The surface this binder covers lies toward the C-terminal end of a leucine-rich repeat protein from Prevotella sp. It consists of short strands and the loops beside them, and it mixes hydrophobic side chains with polar and charged ones. The binder is a nanobody of 124 residues.

Target sequence: METIDNGAFACSRIEQINIPSHIKTIGLSAFRNTGLKSLVIEKSDDDSEKCMICRQAFKHCMQLKKVYLSKNVCLNDDTVFSDCPVLKTIEFDNPEVACK

Starting nanobody: QVQLQESGGGLEQAGDSLRLSCAASGLTLSTYSSGWFRQAPGKEREFVAYISWSSGIEYYTNSVKGRFTISRDNAKNTVYLQMNSLKPEDTAVYYCARSRSSVIPNFESYVDYWGQGTQVTVSS

Predicted structure:
Amino acid sequence: METIDNGAFACSRIEQINIPSHIKTIGLSAFRNTGLKSLVIEKSDDDSEKCMICRQAFKHCMQLKKVYLSKNVCLNDDTVFSDCPVLKTIEFDNPEVACK
Amino acid sequence: QVQLQESGGGLEQAGDSLRLSCAASGLTLSTYSSGWFRQAPGKEREFVAYISWSSGIEYYTNSVKGRFTISRDNAKNTVYLQMNSLKPEDTAVYYCARSRSSVIPNFESYVDYWGQGTQVTVSS
């Protein structure tokens, strides 16, 4: 499984998730309006492995406070983290590649 | 006329602090995001920090985490970069940039206006 489908966990009560490094797509609104407090995308040694995070994927995550994005992660749109009132900063690790 | 003008660069010693300012004129920043890039001698220009106008989320390259802070004053149409605990590897020309709101920080192709740059030099 390489895709978390559009809306897959929307409105769920999950509070934590580790997304495996083989996931290549986090779909539209996949985690919208969840209880997530942190987001971890597992790091891969393979620089060719990319994870695209689509529009509104984490919109309305009212508790989301910690996000770390490695060089393997690509934000598709500025709305990925919209309406996350406790999210103040996002850290990038050598962000040389962006979405196409 | 749209213009971004950086100020505040200079010569500092390692461990010092410096605050850069970038004043925008000819438009408001309310519908655009803005940030800072830097270019050291002999290297490609690299992303430093970015603030999303729509969300206010601050994005940082990992090498400046915990040391640099981006902020914005909408009343003054100005974006700032507070640089603490400076290191010699921070030596570069720092450029202010305005980008479209959907910008991934490392994509220079989304920048529609660049400042002229301000030199920051950090000696050991």

Residues are numbered sequentially along each chain, not by an antibody scheme. Every structure and every shift in binding described here comes from computation, not experiment. Each mutant is made from the current lead and compared with it. The first lead is the starting nanobody, which cannot be placed on the target with confidence.

Problem. What happens when the nanobody receives Glu58Pro in CDR2 and Ile104Phe in CDR3?

Solution. The mutant is a poorer predicted binder and is set aside. Proline removes a backbone hydrogen-bond donor and phenylalanine adds bulk, but neither design has a trustworthy pose, so contacts cannot explain the decline.

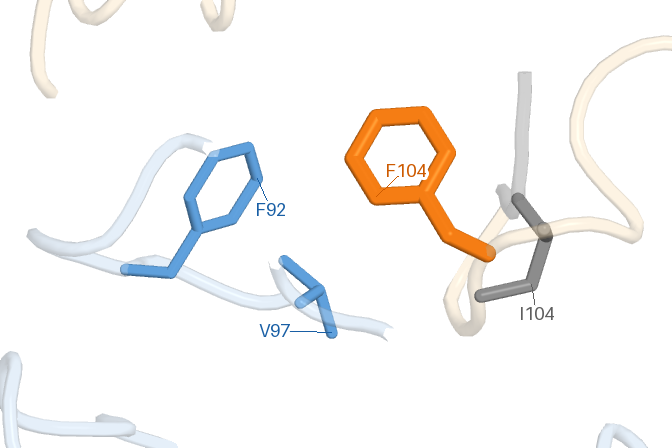
Ile104Phe near target Phe92 and Val97, with the old binder laid onto the new pose, the old side chain in gray, the new one in orange and target residues in blue. Dashes in these pictures mark polar contacts in a single prediction; the text follows the consensus of the predictions, so the two can differ.

Problem. How does the single CDR2 edit Glu58Asp fare?

Solution. Predicted binding is poorer. Aspartate keeps the negative charge on a shorter side chain. The placement remains uncertain, so the loss cannot be traced to any contact.

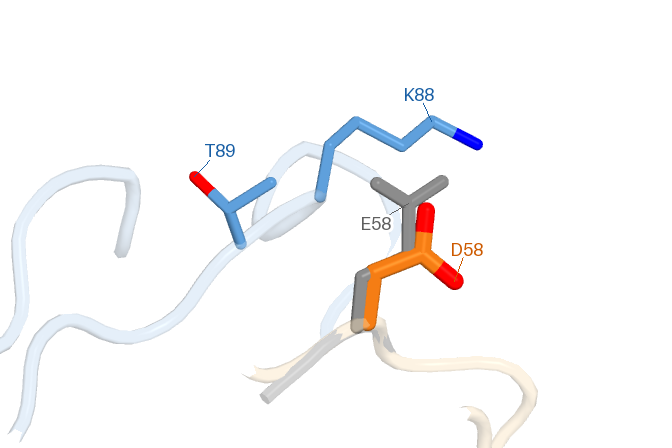
Glu58Asp with target Lys88 and Thr89.

Problem. What follows from Ser52Arg and Tyr59Ser in CDR2, together with Ser102Leu in CDR3?

Solution. This too is a poorer predicted binder. It enlarges two small polar residues and removes an aromatic ring. With no reliable pose, none of the edits can be singled out.

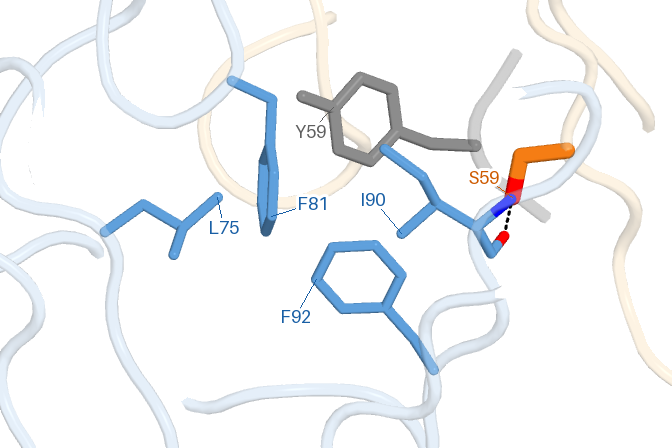
Tyr59Ser with target Leu75, Phe81, Ile90 and Phe92.

Problem. What is the effect of Glu58Leu and Tyr59Arg, side by side in CDR2?

Solution. The pair makes a poorer predicted binder, and the starting design stays in the lead. An acid becomes hydrophobic and an aromatic residue becomes basic, but there is still no dependable interface to interpret.

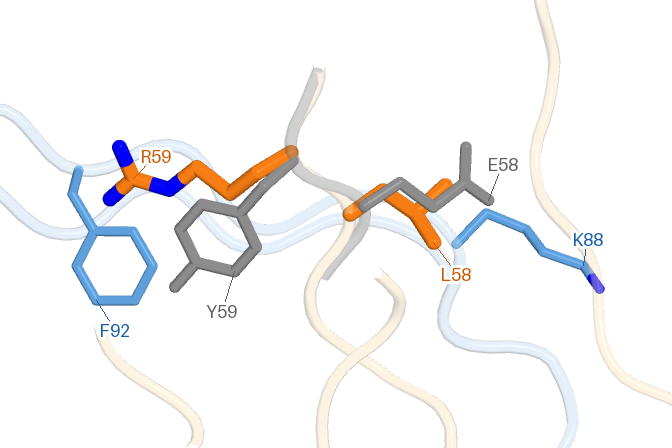
Tyr59Arg and Glu58Leu near target Lys88 and Phe92, with the old binder laid onto the new pose.

Problem. How does the nanobody respond to Asn106Gly in CDR3?

Solution. It becomes a better predicted binder, and this mutant takes the lead. A credible pose appears, in which Gly106 grazes target Pro95. So light a contact hardly explains the gain; the flexibility of glycine may instead help the loop settle.

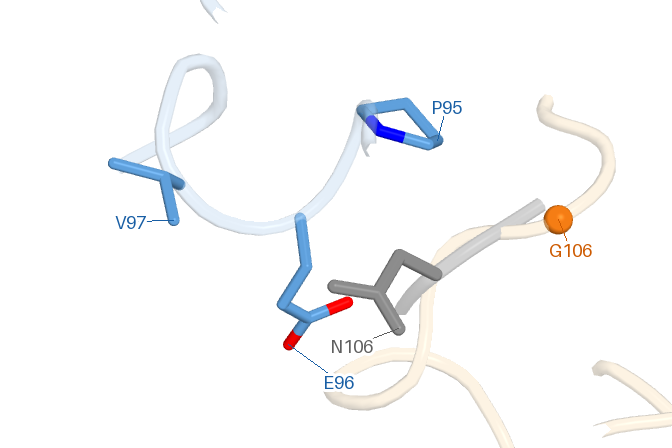
Asn106Gly with target Pro95, Glu96 and Val97.

Problem. What comes of Gly106Asn, which restores the original residue, combined with Glu108Arg in the same loop?

Solution. The result is a far better predicted binder and the new lead. Asn106 packs against target Phe92 and Pro95, where glycine only brushed the proline. The backbone of Glu108 had hydrogen-bonded to target Glu96, whereas Arg108 has no lasting contact. Elsewhere, nanobody Tyr110 gains a hydrogen bond to the backbone of target Cys99, and nanobody Phe47 leaves target Phe92.

This design differs from the start only by Glu108Arg, so that edit accounts for the progress since then. Replacing a negative charge with a positive one plausibly suits the acidic surroundings of target Glu96, even without a steady salt bridge.

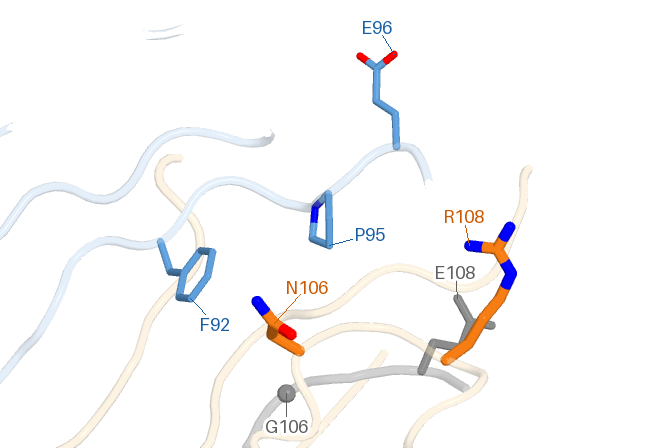
Gly106Asn and Glu108Arg with target Phe92, Pro95 and Glu96.

Problem. How do the CDR3 edits Ser102Asn and Phe107Tyr perform together?

Solution. They give a poorer predicted binder and are not kept. Phe107 rested on target Ala98; Tyr107 adds packing on target Pro95 and Val97 and a hydrogen bond to the Val97 backbone. However, Ser102 had a backbone-to-backbone hydrogen bond with target Asp78, and Asn102 only skims target Asn76, Asp77 and Asp78. That loss may outweigh the tyrosine's gains, though the edits are not separated.

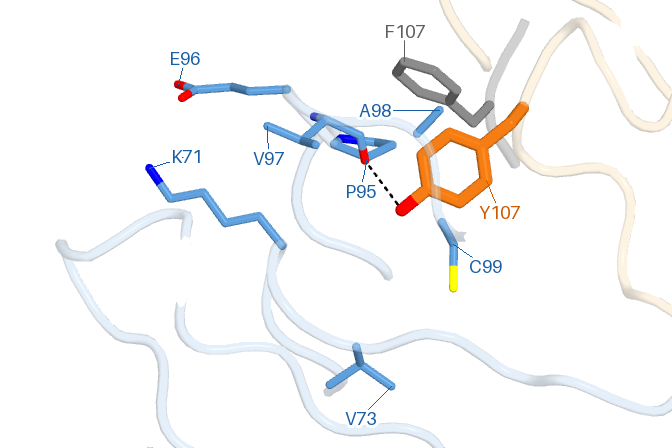
Phe107Tyr with target Lys71, Val73 and the stretch from Pro95 to Cys99.

Problem. What if Ser102Asn and Phe107Tyr are joined by a third CDR3 edit, Ile104Gly?

Solution. Now the mutant is a better predicted binder, and all three edits pass into the current lead. Ile104 packed against target Leu75 and Asp78, while Gly104 just grazes Leu75. Asn102 again gives up the serine's backbone bond and only brushes target Asp78. The ring at 107 moves from target Ala98 to Asn76, and nanobody Asn106 gains a hydrogen bond to the backbone of target Leu75. Nanobody Ser54 and Tyr110 lose their hydrogen bonds to target Asp78 and Cys99, respectively.

Ile104Gly is the only difference from the previous mutant, so it tips the balance in this setting. Glycine probably lets CDR3 take a shape that seats Asn106 against the target strand.

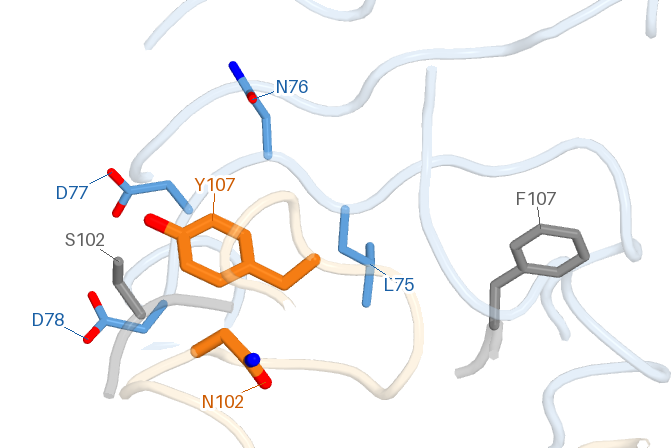
Phe107Tyr and Ser102Asn with target Leu75, Asn76, Asp77 and Asp78, the old binder laid onto the new pose.

Problem. What do Trp53Lys in CDR2 and Arg100Ser and Val103Gly in CDR3 do?

Solution. They leave a poorer predicted binder. Lys53 lightly touches target Asp78, where tryptophan had no stable contact, and nanobody position 100 has none before or after. Val103 brushed target Asp77 and Asp78; glycine retains only the latter. Nanobody Lys65 gains a salt bridge with target Glu91 and nanobody Tyr107 packs on target Cys99, while nanobody Tyr110 leaves target Ala98. These mixed changes point to no single cause.

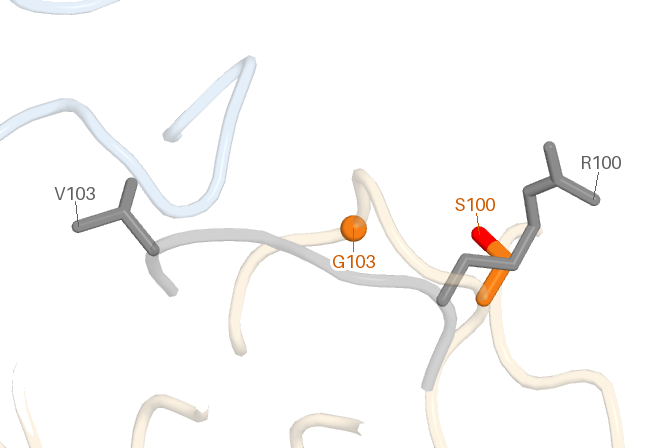
Val103Gly and Arg100Ser, with the old binder laid onto the new pose and no target residue near enough to draw.

Problem. How does Asn106Leu in CDR3 compare with the current lead?

Solution. Leucine makes a poorer predicted binder. In the lead, Asn106 hydrogen-bonds to the backbone of target Val73 and Leu75, packs on target Phe92 and Cys99, and pairs its own backbone with that of Cys99. Leu106 holds none of these contacts, and nanobody Asn62 loses its bond to target Asp93. New hydrogen bonds from nanobody Ser54 to target Asp78 and from nanobody Tyr107 to the target Leu75 backbone, plus Tyr107 packing on target Pro95, do not compensate.

Leucine is similar in size but has no amide, which suggests that this loop arrangement needs a polar partner for the target backbone. Glycine's earlier gain came in a different CDR3 sequence.

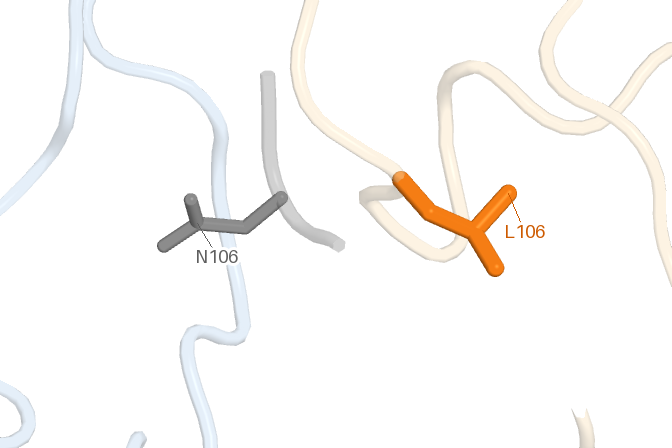
Asn106Leu, with the old binder laid onto the new pose and no target residue within drawing distance.

Problem. What results from Tyr59Asn in CDR2 with Ser101Asp and Tyr107Arg in CDR3?

Solution. This is a far poorer predicted binder, and the pose is no longer reliable. Tyr59 had packed against target Leu75, Ile90 and Phe92, a hydrophobic patch that a small, polar asparagine would cover badly. Tyr107 had rested on target Asn76, while Ser101 had no regular contact. Losing the rings is a likely cause, although the added acid could also contribute.

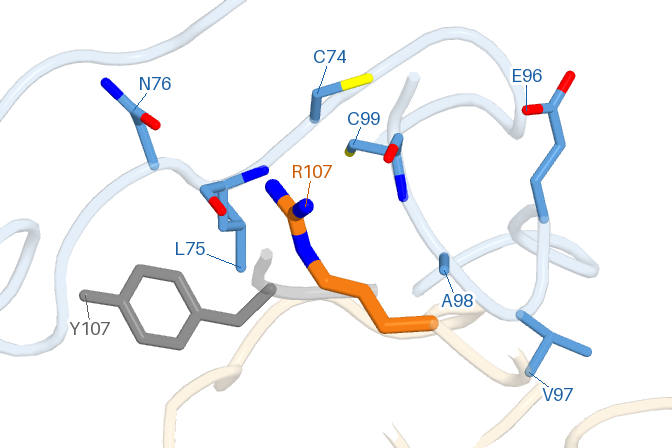
Tyr107Arg with target Cys74 to Asn76 and Glu96 to Cys99, the mutant laid onto the earlier design's pose.

Problem. What is the outcome of Ser52Leu and Trp53Lys in CDR2?

Solution. Binding is predicted to be poorer. Neither position holds a contact with the target before or after, yet nanobody Tyr110 comes off target Ala98. The effect may be indirect, through the shape of the loops.

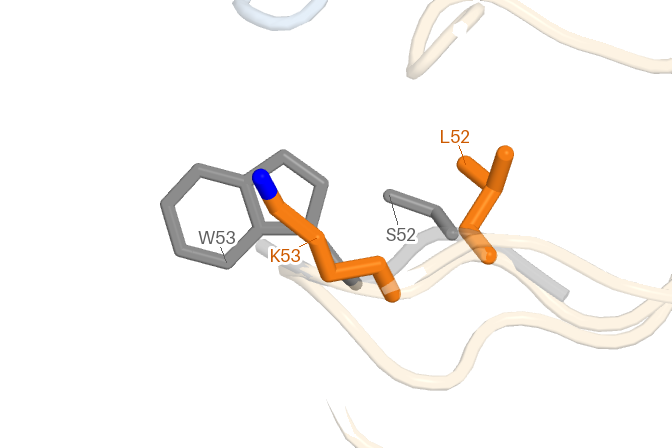
Ser52Leu and Trp53Lys, with no target residue close enough to show.

Problem. What does the CDR3 edit Val103Gly do alone?

Solution. It produces a far poorer predicted binder. The valine's light contacts with target Asp77 and Asp78 vanish, as does the bond from nanobody Asn106 to the target Leu75 backbone. Nanobody Ser54 bonds to target Asp78 and nanobody Arg108 forms a salt bridge with target Glu96, without rescuing the design. The drop is large for so peripheral a residue, suggesting that valine steadies the loop beside the flexible Gly104.

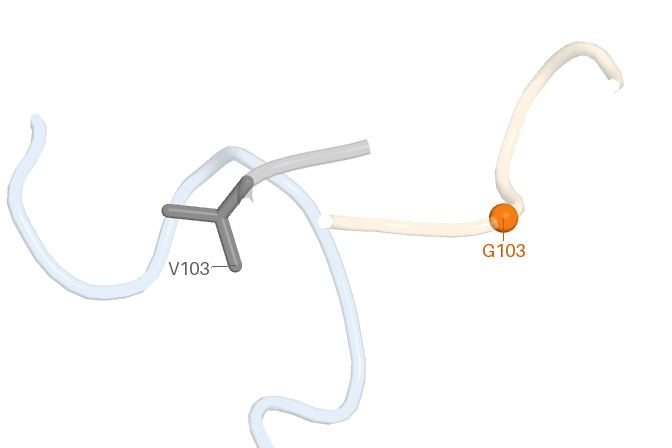
Val103Gly, with the old binder laid onto the new pose and no target residue in range.

Problem. And how does Trp53Lys in CDR2 fare by itself?

Solution. The mutant is a poorer predicted binder. Lysine grazes target Asp78 but forms no salt bridge. Nanobody Tyr107 gains packing on target Pro95, while nanobody Asn106 loses its packing on target Phe92. Tryptophan had no steady target contact, so its bulk may serve to support the nanobody's own loops.

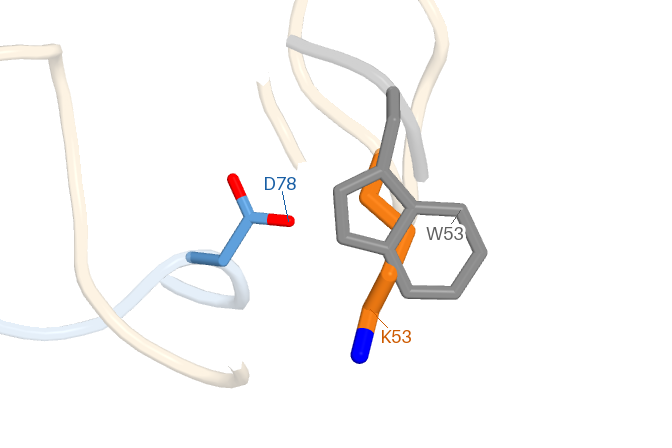
Trp53Lys with target Asp78.

Problem. What effect does Ser55Asn have in CDR2?

Solution. A poorer predicted binder results. Unlike serine, Asn55 reaches the target, hydrogen-bonding to the backbone of its Asp78. Nanobody Ser54 also bonds to that residue, and nanobody Tyr110 packs on target Lys100. But nanobody Asn106 loses its bond to the target Leu75 backbone, which appears to matter more than these additions.

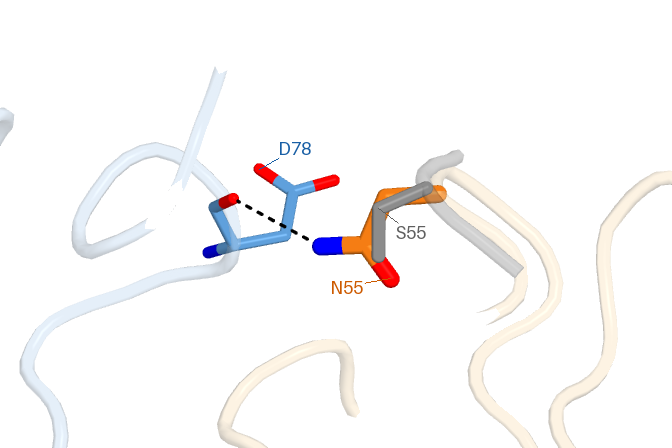
Ser55Asn with target Asp78.

Problem. What happens when Val103Gly is paired with Val111Ile, also in CDR3?

Solution. The pair is a poorer predicted binder, so the lead stands. Gly103 loses the valine's light touch on target Asp77 and Asp78, and position 111 has no stable contact in either form. Nanobody Asn106 and Tyr107 gain packing on target Pro95 and Cys99, respectively. Yet Asn106 again loses its bond to the target Leu75 backbone, and nanobody Tyr110 leaves target Ala98. The decline is smaller than with Val103Gly alone, for reasons the contacts leave unclear.

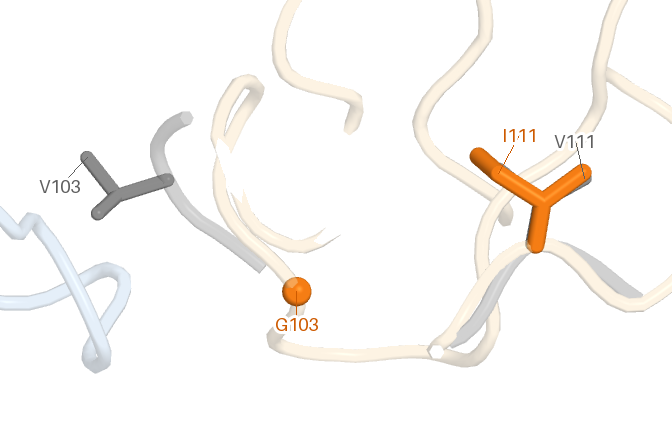
Val103Gly and Val111Ile, with the old binder laid onto the new pose and no target residue near enough to appear.

The best design overall carries Ser102Asn, Ile104Gly, Phe107Tyr and Glu108Arg. It is a far better predicted binder than the start and has a confidently modelled interface.

Final nanobody: QVQLQESGGGLEQAGDSLRLSCAASGLTLSTYSSGWFRQAPGKEREFVAYISWSSGIEYYTNSVKGRFTISRDNAKNTVYLQMNSLKPEDTAVYYCARSRSNVGPNYRSYVDYWGQGTQVTVSS

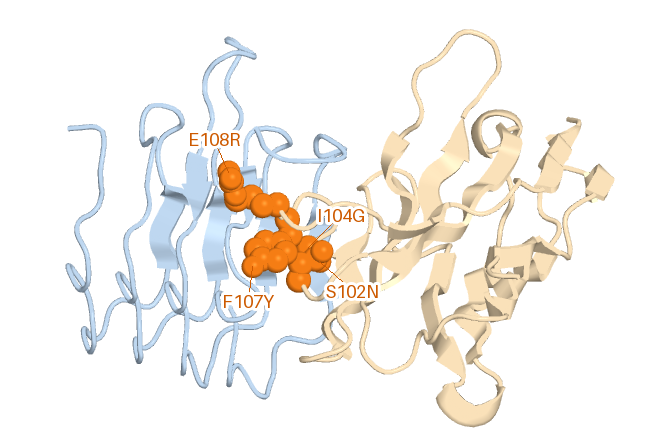
The whole final complex, with the target in pale blue, the binder in pale orange and the side chains that differ from the start as orange spheres.

The predictions favor a binder that pairs with this target's exposed backbone and covers the hydrophobic residues beside it. Nanobody Glu58 and Tyr60 bond backbone to backbone along target Lys88, Ile90 and Phe92, so this stretch should remain able to form a strand. Hydrophobic and aromatic side chains suit the adjoining surface: nanobody Ile57 covers target Phe81, Leu87 and Ile90, and nanobody Tyr59 covers target Leu75, Ile90 and Phe92. From the framework, Phe37 meets target Val97 and Phe47 meets target Phe92 and Pro95, while Thr61, Asn62 and Lys65 engage target Asn94, Asp93 and Glu91, respectively.

In CDR3, the predictions favor asparagine at 106 to bond with the backbone of target Val73 and Leu75, with valine at 103, glycine at 104 and proline at 105 leading into it. Tyrosines at 107 and 110 rest on target Asn76 and Ala98, and arginine is preferred to glutamate at 108. They disfavor leucine at 106, glycine at 103, lysine at 53, removing the rings at 59 and 107 together, and gaining contacts around target Asp78 at the expense of the backbone bonds made by nanobody Asn106.